Designing a nanobody against the thiol-disulfide oxidoreductase DCC

The target is DCC, a thiol-disulfide oxidoreductase from Pseudomonadota, or possibly one domain of it. The site combines several strands with neighbouring loops, one rich in alanine and other nonpolar residues.

Target sequence: MPKPVVYYDGGCPVCRREIGFYQTCPGAERIAWQDISQAPELVAADLTRGQALARLHARRGDGTLVNGAAAFALIWEQLPAFKPAAWLLRRAPILALAEWLYNGFLRLRRLWRRA

Starting nanobody: EVQLVESGGGLVQPGGSLTLSCAASGFTFSLATMAWYRQAPGKKRELVAGIDSRGSTGYMDSVKGRFTISRDNAKNSVYLQMNSLRAEDTAVYYCAAIEGLDTLFEENVDYWGQGTLVTVSS

Modelled complex:
């Protein structure tokens, strides 16, 4: 079974800190971490660099591409310390709330990156 | 043993068309992401187009609308239809296979073909 892939923005300090923390956690070796900050415009057949910079994207072992809160849930599923939180996040009402909060963060980040 | 054999390269006039083929063996083709890269003289090798195991296609902006990538899992083959060719498309074109990841980064390519030369000249 191929490893899940996480496409992250290594040029975003907040994102880099969070991803860096996950990379130190037990289980992080189960994820293929791909920094797309300096990638060419096409990261994968179904994913552009622009899309990957706009939102966190991740690919499950079966090839399914997810983004936003679902991408974080994928990360947490691979980390034993975060597995109970991943199960909870995958509940539809909780996922919807997390997605709304994440969209808020992305809007704040856009204000900083656009300047 | 893994083999990727390109064919279909040649000399063509500007505005012309050419179809490249890549016949694959030695790995599970239906599960692999396939891509075409090219290298012009004196330049770095660059991605042209990719197609994943699900049939999703992606193109670099320089070729979007002119090139079409396709695959035939029954024949273990990937194709690149090149239309409206320009002088800047002159390069050696390489077939690439990526197992286990759907990422099109050059450093993740597991197998390379030998390359086929495409020359676009008057």
């Amino acid at each position: 079974m191929p490893k899940p892939v996480v496409y992250y923005d290594g040029g975003c300090p907040v994102c880099r800190r969070e991803i860096g923390f996950y990379q130190t956690c037990p289980g992080a070796e189960r994820i293929a971490w791909q920094d797309i900050s300096q990638a060419p415009e096409l990261v994968a057949a179904d994913l552009t660099r622009g899309q990957a910079l706009a939102r966190l994207h991740a690919r499950r072992g079966d090839g399914t591409l997810v983004n936003g809160a679902a991408a974080f849930a994928l990360i947490w599923e691979q980390l034993p310390a975060f597995k109970p939180a991943a199960w909870l996040l995958r509940r539809a009402p909780i996922l919807a709330l997390a997605e709304w909060l994440y969209n808020g963060f992305l809007r704040l980040r856009r204000l900083w990156r656009r300047a | 043993e893994v083999q990727l054999v390109e064919s279909g390269g040649g000399l063509v006039q500007p505005g012309g068309s050419l179809t490249l083929s890549c016949a694959a063996s030695g790995f599970t083709f239906s599960l692999a992401t396939m891509a075409w890269y090219r290298q012009a003289p004196g330049k770095k090798r660059e991605l042209v187009a990719g197609i994943d195991s699900r049939g999703s296609t992606g193109y670099m902006d320089s070729v979007k609308g002119r090139f079409t990538i396709s695959r035939d899992n029954a024949k273990n083959s990937v194709y690149l239809q090149m239309n409206s060719l320009r002088a800047e498309d002159t390069a050696v074109y390489y077939c690439a296979a990526i197992e286990g990841l759907d990422t099109l980064f050059e450093e993740n390519v597991d197998y390379w073909g030998q390359g086929t030369l495409v020359t676009v000249s008057s």

All structures and binding effects here are computed predictions, not laboratory measurements. Numbering runs sequentially along each chain, without an antibody scheme.

At the start, the binder's CDR3 loop lies against target residues including Gln34, Val43 and Arg59, while CDR2 meets target Ala45 and Asp46. Each round makes replacements in the baseline, the best design so far, and they carry forward only if they improve on it.

1. What's the verdict on N108D? Unfavourable, with weaker predicted binding. Asn108 in CDR3 hydrogen-bonds to target Gln34, whereas aspartate hardly reaches it. The two side chains have similar shapes, so losing the amide's hydrogen-bond donor may be the cause.

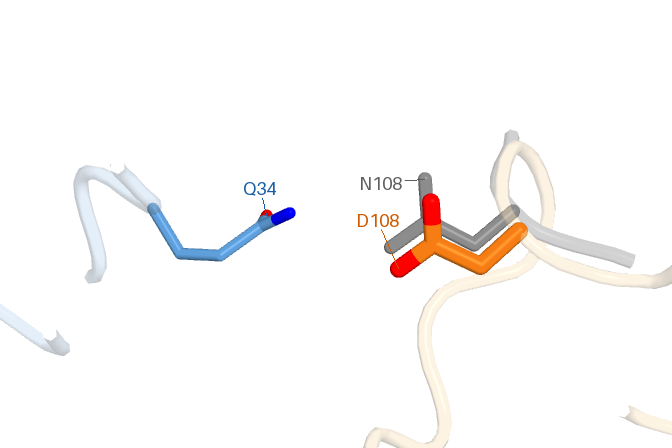
N108D beside target Gln34, with the old side chain gray, the new one orange and the target blue. These views use one predicted model apiece and draw its polar contacts as dashes; the description keeps to bonds found in a majority of the models.

2. Is L104M a neutral change for binding? No, it's predicted to be detrimental. Leu104 in CDR3 rests against target Leu42 and Ala44, and its backbone hydrogen-bonds to that of target Val43. Methionine yields no reliable model of the complex; perhaps its longer, more flexible chain fits less well.

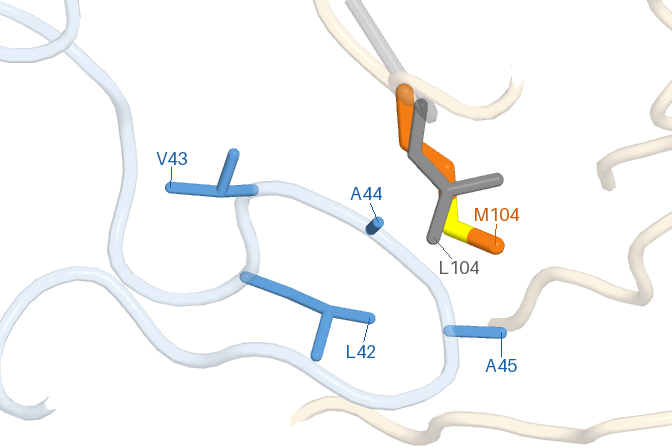
L104M with target Leu42, Val43, Ala44 and Ala45.

3. Any binding penalty from S56F+L104V? Yes, a large predicted one. Ser56 in CDR2 only grazes target Ala45 and Asp46, while binder Leu104 holds the nonpolar loop. The variant cannot be placed confidently, and neither the added ring nor the shortened side chain can be blamed alone.

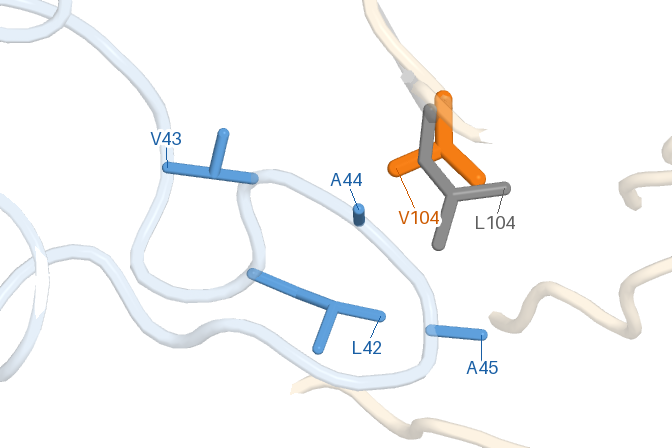
L104V with target residues Leu42 through Ala45.

4. Does D52N+T57Q hurt binding? No, it's predicted to help, and both replacements enter the baseline. In CDR2, Asn52 keeps the contact with target Ala45 while removing a negative charge near target Asp46. Gln57, like the threonine before it, only brushes Ala45, and binder Asp102 gains a backbone hydrogen bond to target Tyr7. Relief of repulsion is plausible, though neither replacement is tested alone.

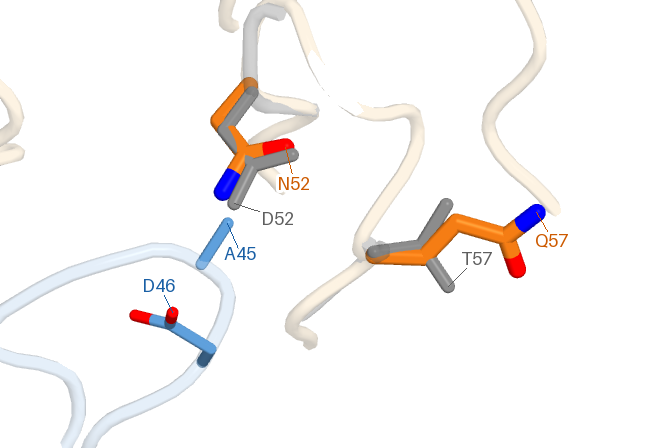
D52N+T57Q with target Ala45 and Asp46.

5. What's the verdict on D102G? Neutral: predicted binding is about the same, so Asp102 stays. Glycine gives up this CDR3 residue's salt bridge to target Arg59 and its bond to target Tyr7. Binder Leu101 may compensate, gaining contacts with target Pro2 and Val5 and a backbone hydrogen bond to Arg59.

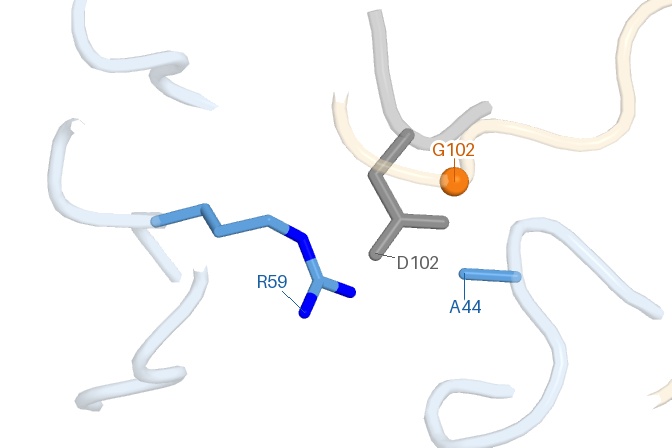
D102G with target Ala44 and Arg59.

6. Is G100N neutral as far as binding goes? Yes, in the model. Gly100 in CDR3 scarcely meets target Pro2, and asparagine does no more, finding no partner for its amide.

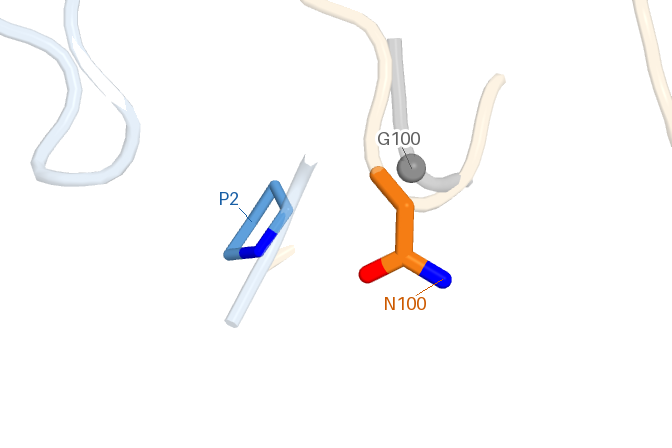
G100N with target Pro2.

7. Any binding penalty from G58R? Yes, a severe one is predicted. Gly58 in CDR2 makes a backbone-to-backbone hydrogen bond with target Ala45, and with arginine no dependable arrangement emerges. Such a close approach probably leaves little room for a side chain.

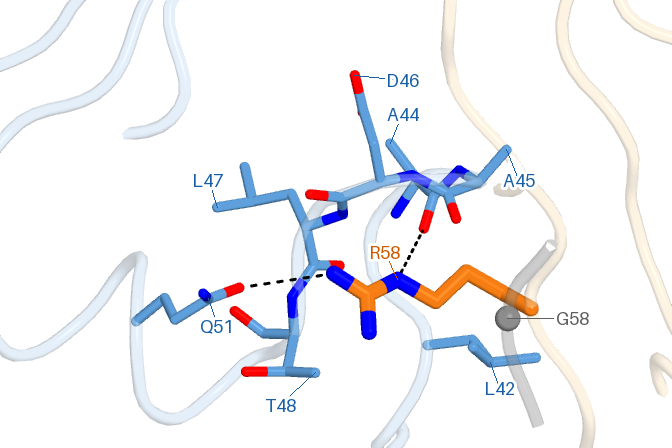
G58R with target residues including Leu42, Ala45 and Asp46.

8. Does G100S hurt binding? No, predicted binding is essentially unchanged. The binder's glycine only skims target Pro2, and serine has no consistent target contact, so little is lost or gained.

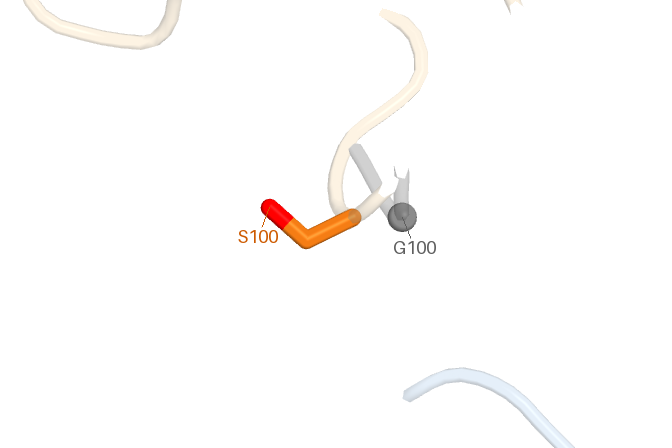
G100S, with no target residue close enough to be drawn.

9. What's the verdict on T103R? Neutral for predicted binding, so Thr103 stays. This CDR3 threonine leans on target Tyr7; arginine instead lies against target Val5 and Gln34, hydrogen-bonding to the latter. Binder Leu101 also picks up target Lys3 and Val5, yet the new contacts bring no clear advantage.

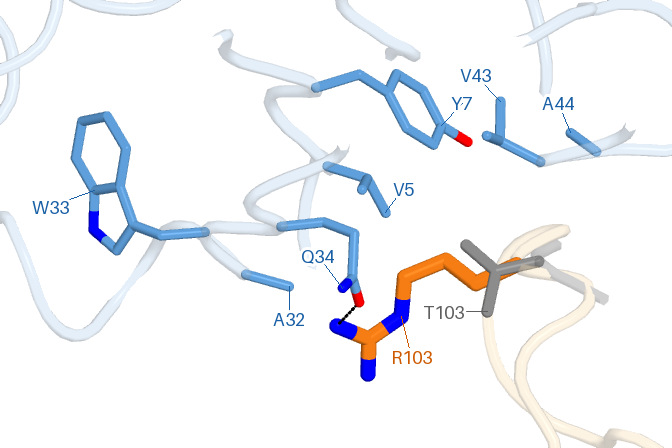
T103R with target residues including Val5, Tyr7 and Gln34.

10. Is T103W+L104V a neutral change? No, it's predicted to be highly detrimental. The original binder residues cover target Tyr7 and the stretch from Leu42 to Ala44, while the variant has no trustworthy placement. Valine again accompanies a large loss, as in round 3, but the bulky tryptophan could also contribute.

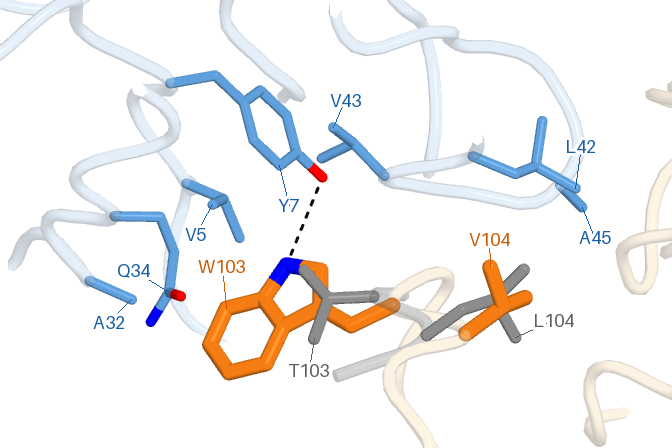
T103W+L104V with target residues including Tyr7, Leu42 and Val43.

11. Any binding penalty from F105L? None; it's a predicted bonus, and joins the baseline. Phe105 in CDR3 spreads over target Gln34, Ile36, Ala39, Pro40 and Val43. Leucine keeps only Gln34 and Ala39, but binder Thr103 gains a hydrogen bond to Gln34. The smaller nonpolar side chain may let the loop settle better.

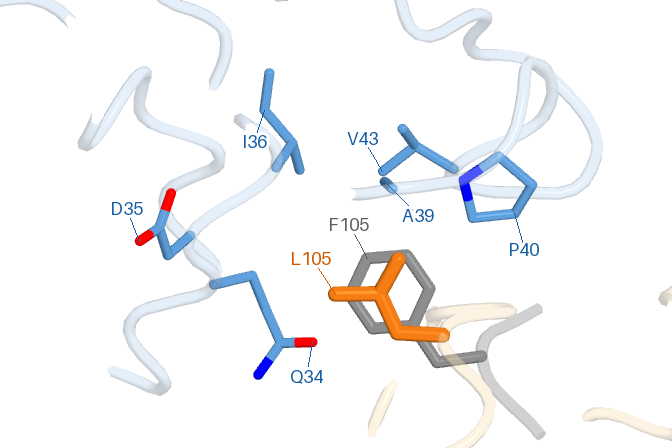
F105L with target residues including Gln34, Ala39 and Val43.

12. Does G50I+N108D hurt binding? Yes, badly, according to the prediction. Gly50 in CDR2 lightly touches target Ala45, and binder Asn108 bonds to target Gln34; the variant's position is uncertain. N108D is already unfavourable alone in round 1, and isoleucine may add crowding, though its share is unknown.

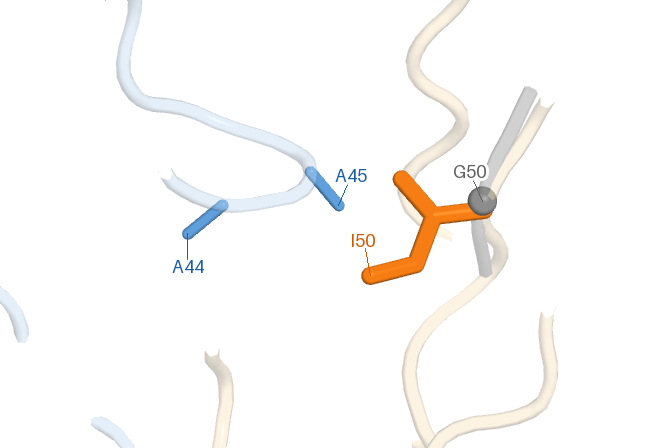
G50I with target Ala44 and Ala45.

13. What's the verdict on L101I? Favourable: predicted binding improves, making this the baseline. Leu101 in CDR3 contacts target Val5, and isoleucine reaches target Ala32 too. Binder Gly100 gains a backbone-to-backbone hydrogen bond with target Lys3, and binder Leu105 now meets target Val43. Branching closer to the backbone seems to suit this nonpolar strand surface.

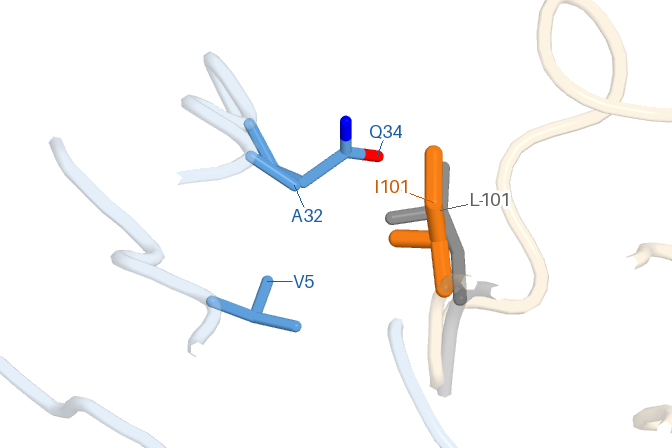
L101I with target Val5, Ala32 and Gln34.

14. Is I98G neutral for binding? No, the model finds it detrimental. Neither residue at this CDR3 position contacts the target consistently, yet the newly gained contacts with target Lys3 and Val43 disappear. Ile98 probably supports the loop's shape in a way flexible glycine cannot.

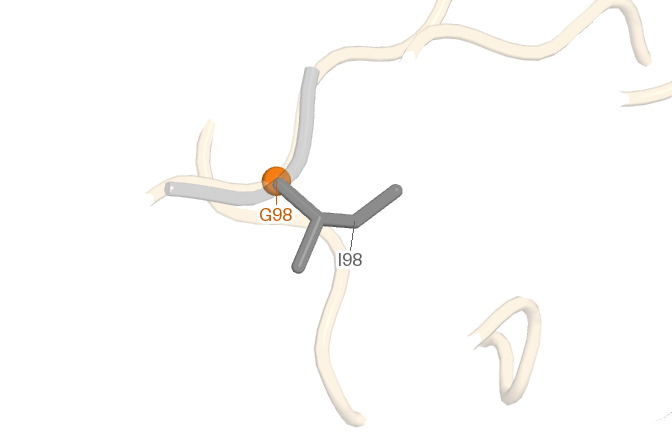
I98G, with no target residue near enough to be shown.

15. Any binding penalty from R54K+D102G? Yes, a large computed penalty. In this baseline, Arg54 in CDR2 rests on target Asp62 and Gly63 and hydrogen-bonds to the Asp62 backbone; lysine only grazes them. Gly102 loses the bonds to target Tyr7 and Arg59, and neighbouring CDR3 contacts also go. D102G is neutral in round 5, but on an earlier baseline, so lysine cannot take all the blame.

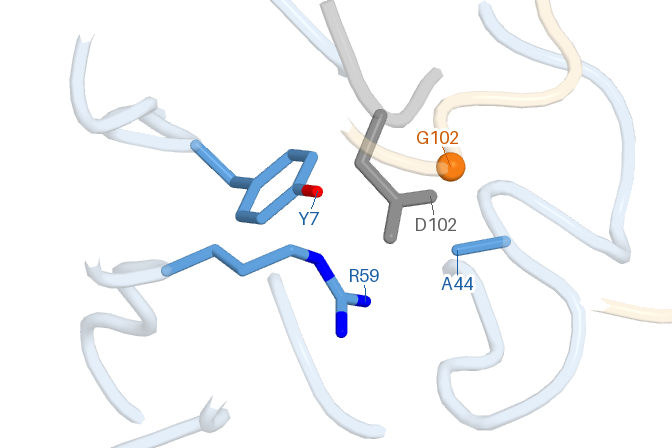
D102G with target Tyr7, Ala44 and Arg59.

16. Does N52V+R54T hurt binding? Yes, predicted binding falls sharply. Valine retains little of binder Asn52's contact with target Ala45, and threonine loses binder Arg54's hold on target Asp62 and Gly63. Threonine is probably too short to span the gap, though either replacement could matter.

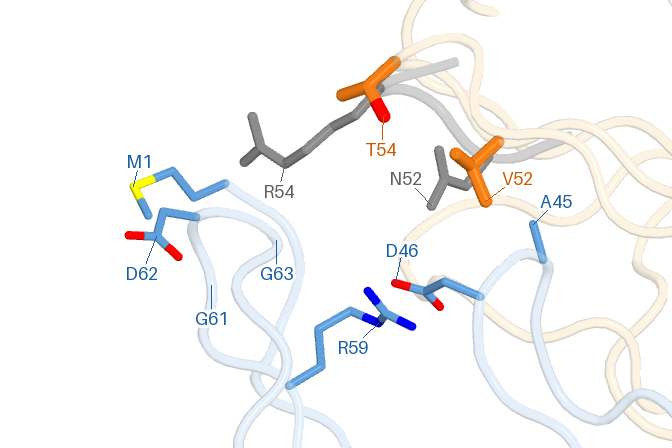
N52V+R54T with target residues including Ala45, Asp62 and Gly63.

17. What's the verdict on Y59I? Neutral, with predicted binding about level, so Tyr59 stays. This CDR2 tyrosine just brushes target Leu42, and isoleucine is similarly peripheral beside target Glu41 and Leu42. Binder Met60 trades target Pro40 for Leu42, apparently an even exchange.

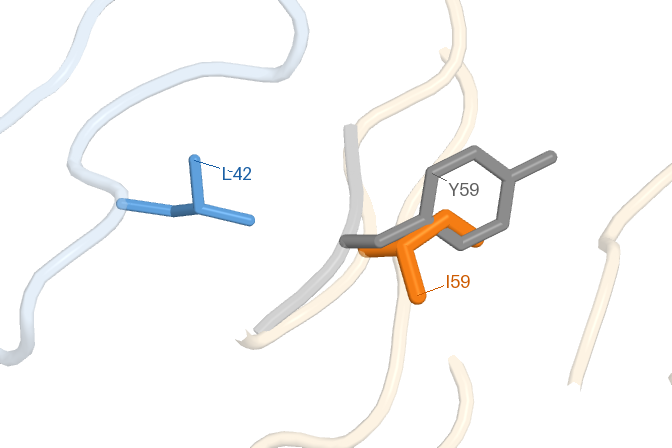
Y59I with target Leu42.

18. Is D102F+L105V a neutral change? No, it's strongly detrimental in the model. Binder Phe102 keeps the backbone bond to target Tyr7 and lies against target Arg59 and Gly63, but cannot form aspartate's salt bridge. The shorter Val105 largely loses leucine's packing on target Gln34, Ala39 and Val43. Both losses may contribute.

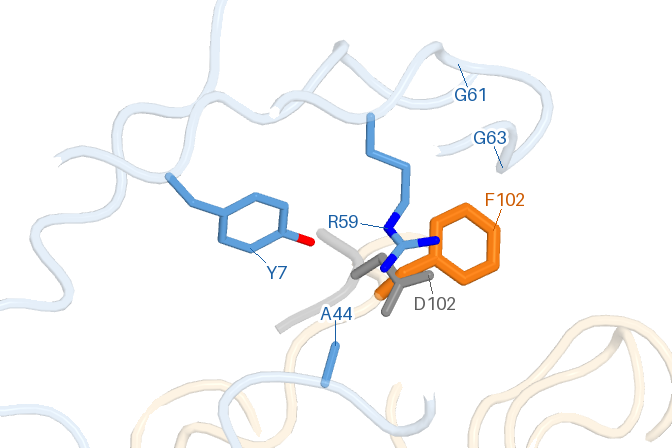
D102F with target residues including Tyr7, Arg59 and Gly63.

19. Any binding penalty from G58L? Yes, a heavy one is expected. Binder Gly58 now only skims target Leu42 and Ala45, yet leucine leaves the model without a convincing complex. Since charged arginine and nonpolar leucine both fare poorly here, size or backbone geometry is the likely problem.

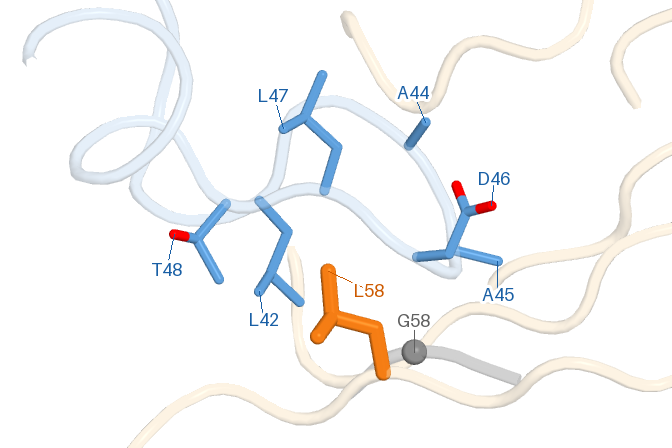
G58L with target residues including Leu42, Ala45 and Asp46.

The best design is the baseline from round 13, carrying D52N+T57Q+L101I+F105L. It is predicted to bind far better than the start, with a confidently modelled interface.

Final sequence: EVQLVESGGGLVQPGGSLTLSCAASGFTFSLATMAWYRQAPGKKRELVAGINSRGSQGYMDSVKGRFTISRDNAKNSVYLQMNSLRAEDTAVYYCAAIEGIDTLLEENVDYWGQGTLVTVSS

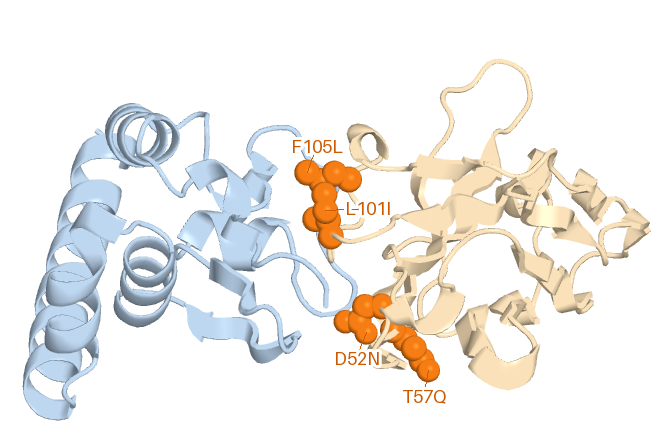
The final complex, with the target pale blue, the binder pale orange and side chains that differ from the start as orange spheres.

The predictions favour a binder whose CDR3 fits medium-sized nonpolar side chains onto the target: Ile101 on Val5 and Ala32, Leu104 on Leu42 and Ala44, and Leu105 on Gln34, Ala39 and Val43. Around them, binder Thr103 and Asn108 hydrogen-bond to target Gln34, and Ile98 appears to brace the loop. Binder Asp102 pairs with target Arg59, although an earlier baseline tolerates its loss.

In CDR2, they favour uncharged Asn52, introduced with Gln57, beside target Ala45, a long Arg54 reaching the target's Asp62 backbone, and glycine at 58. Framework Leu47, Met60 and Asp61 cover target Pro40 through Leu42. The single replacements tried at binder positions 59, 100 and 103 make little difference. The changes the predictions discourage are bulk at 58, glycine at 98, an acid at 108 and methionine at 104, along with the tested pairs that replace Arg54 or shorten Leu104 or Leu105 to valine.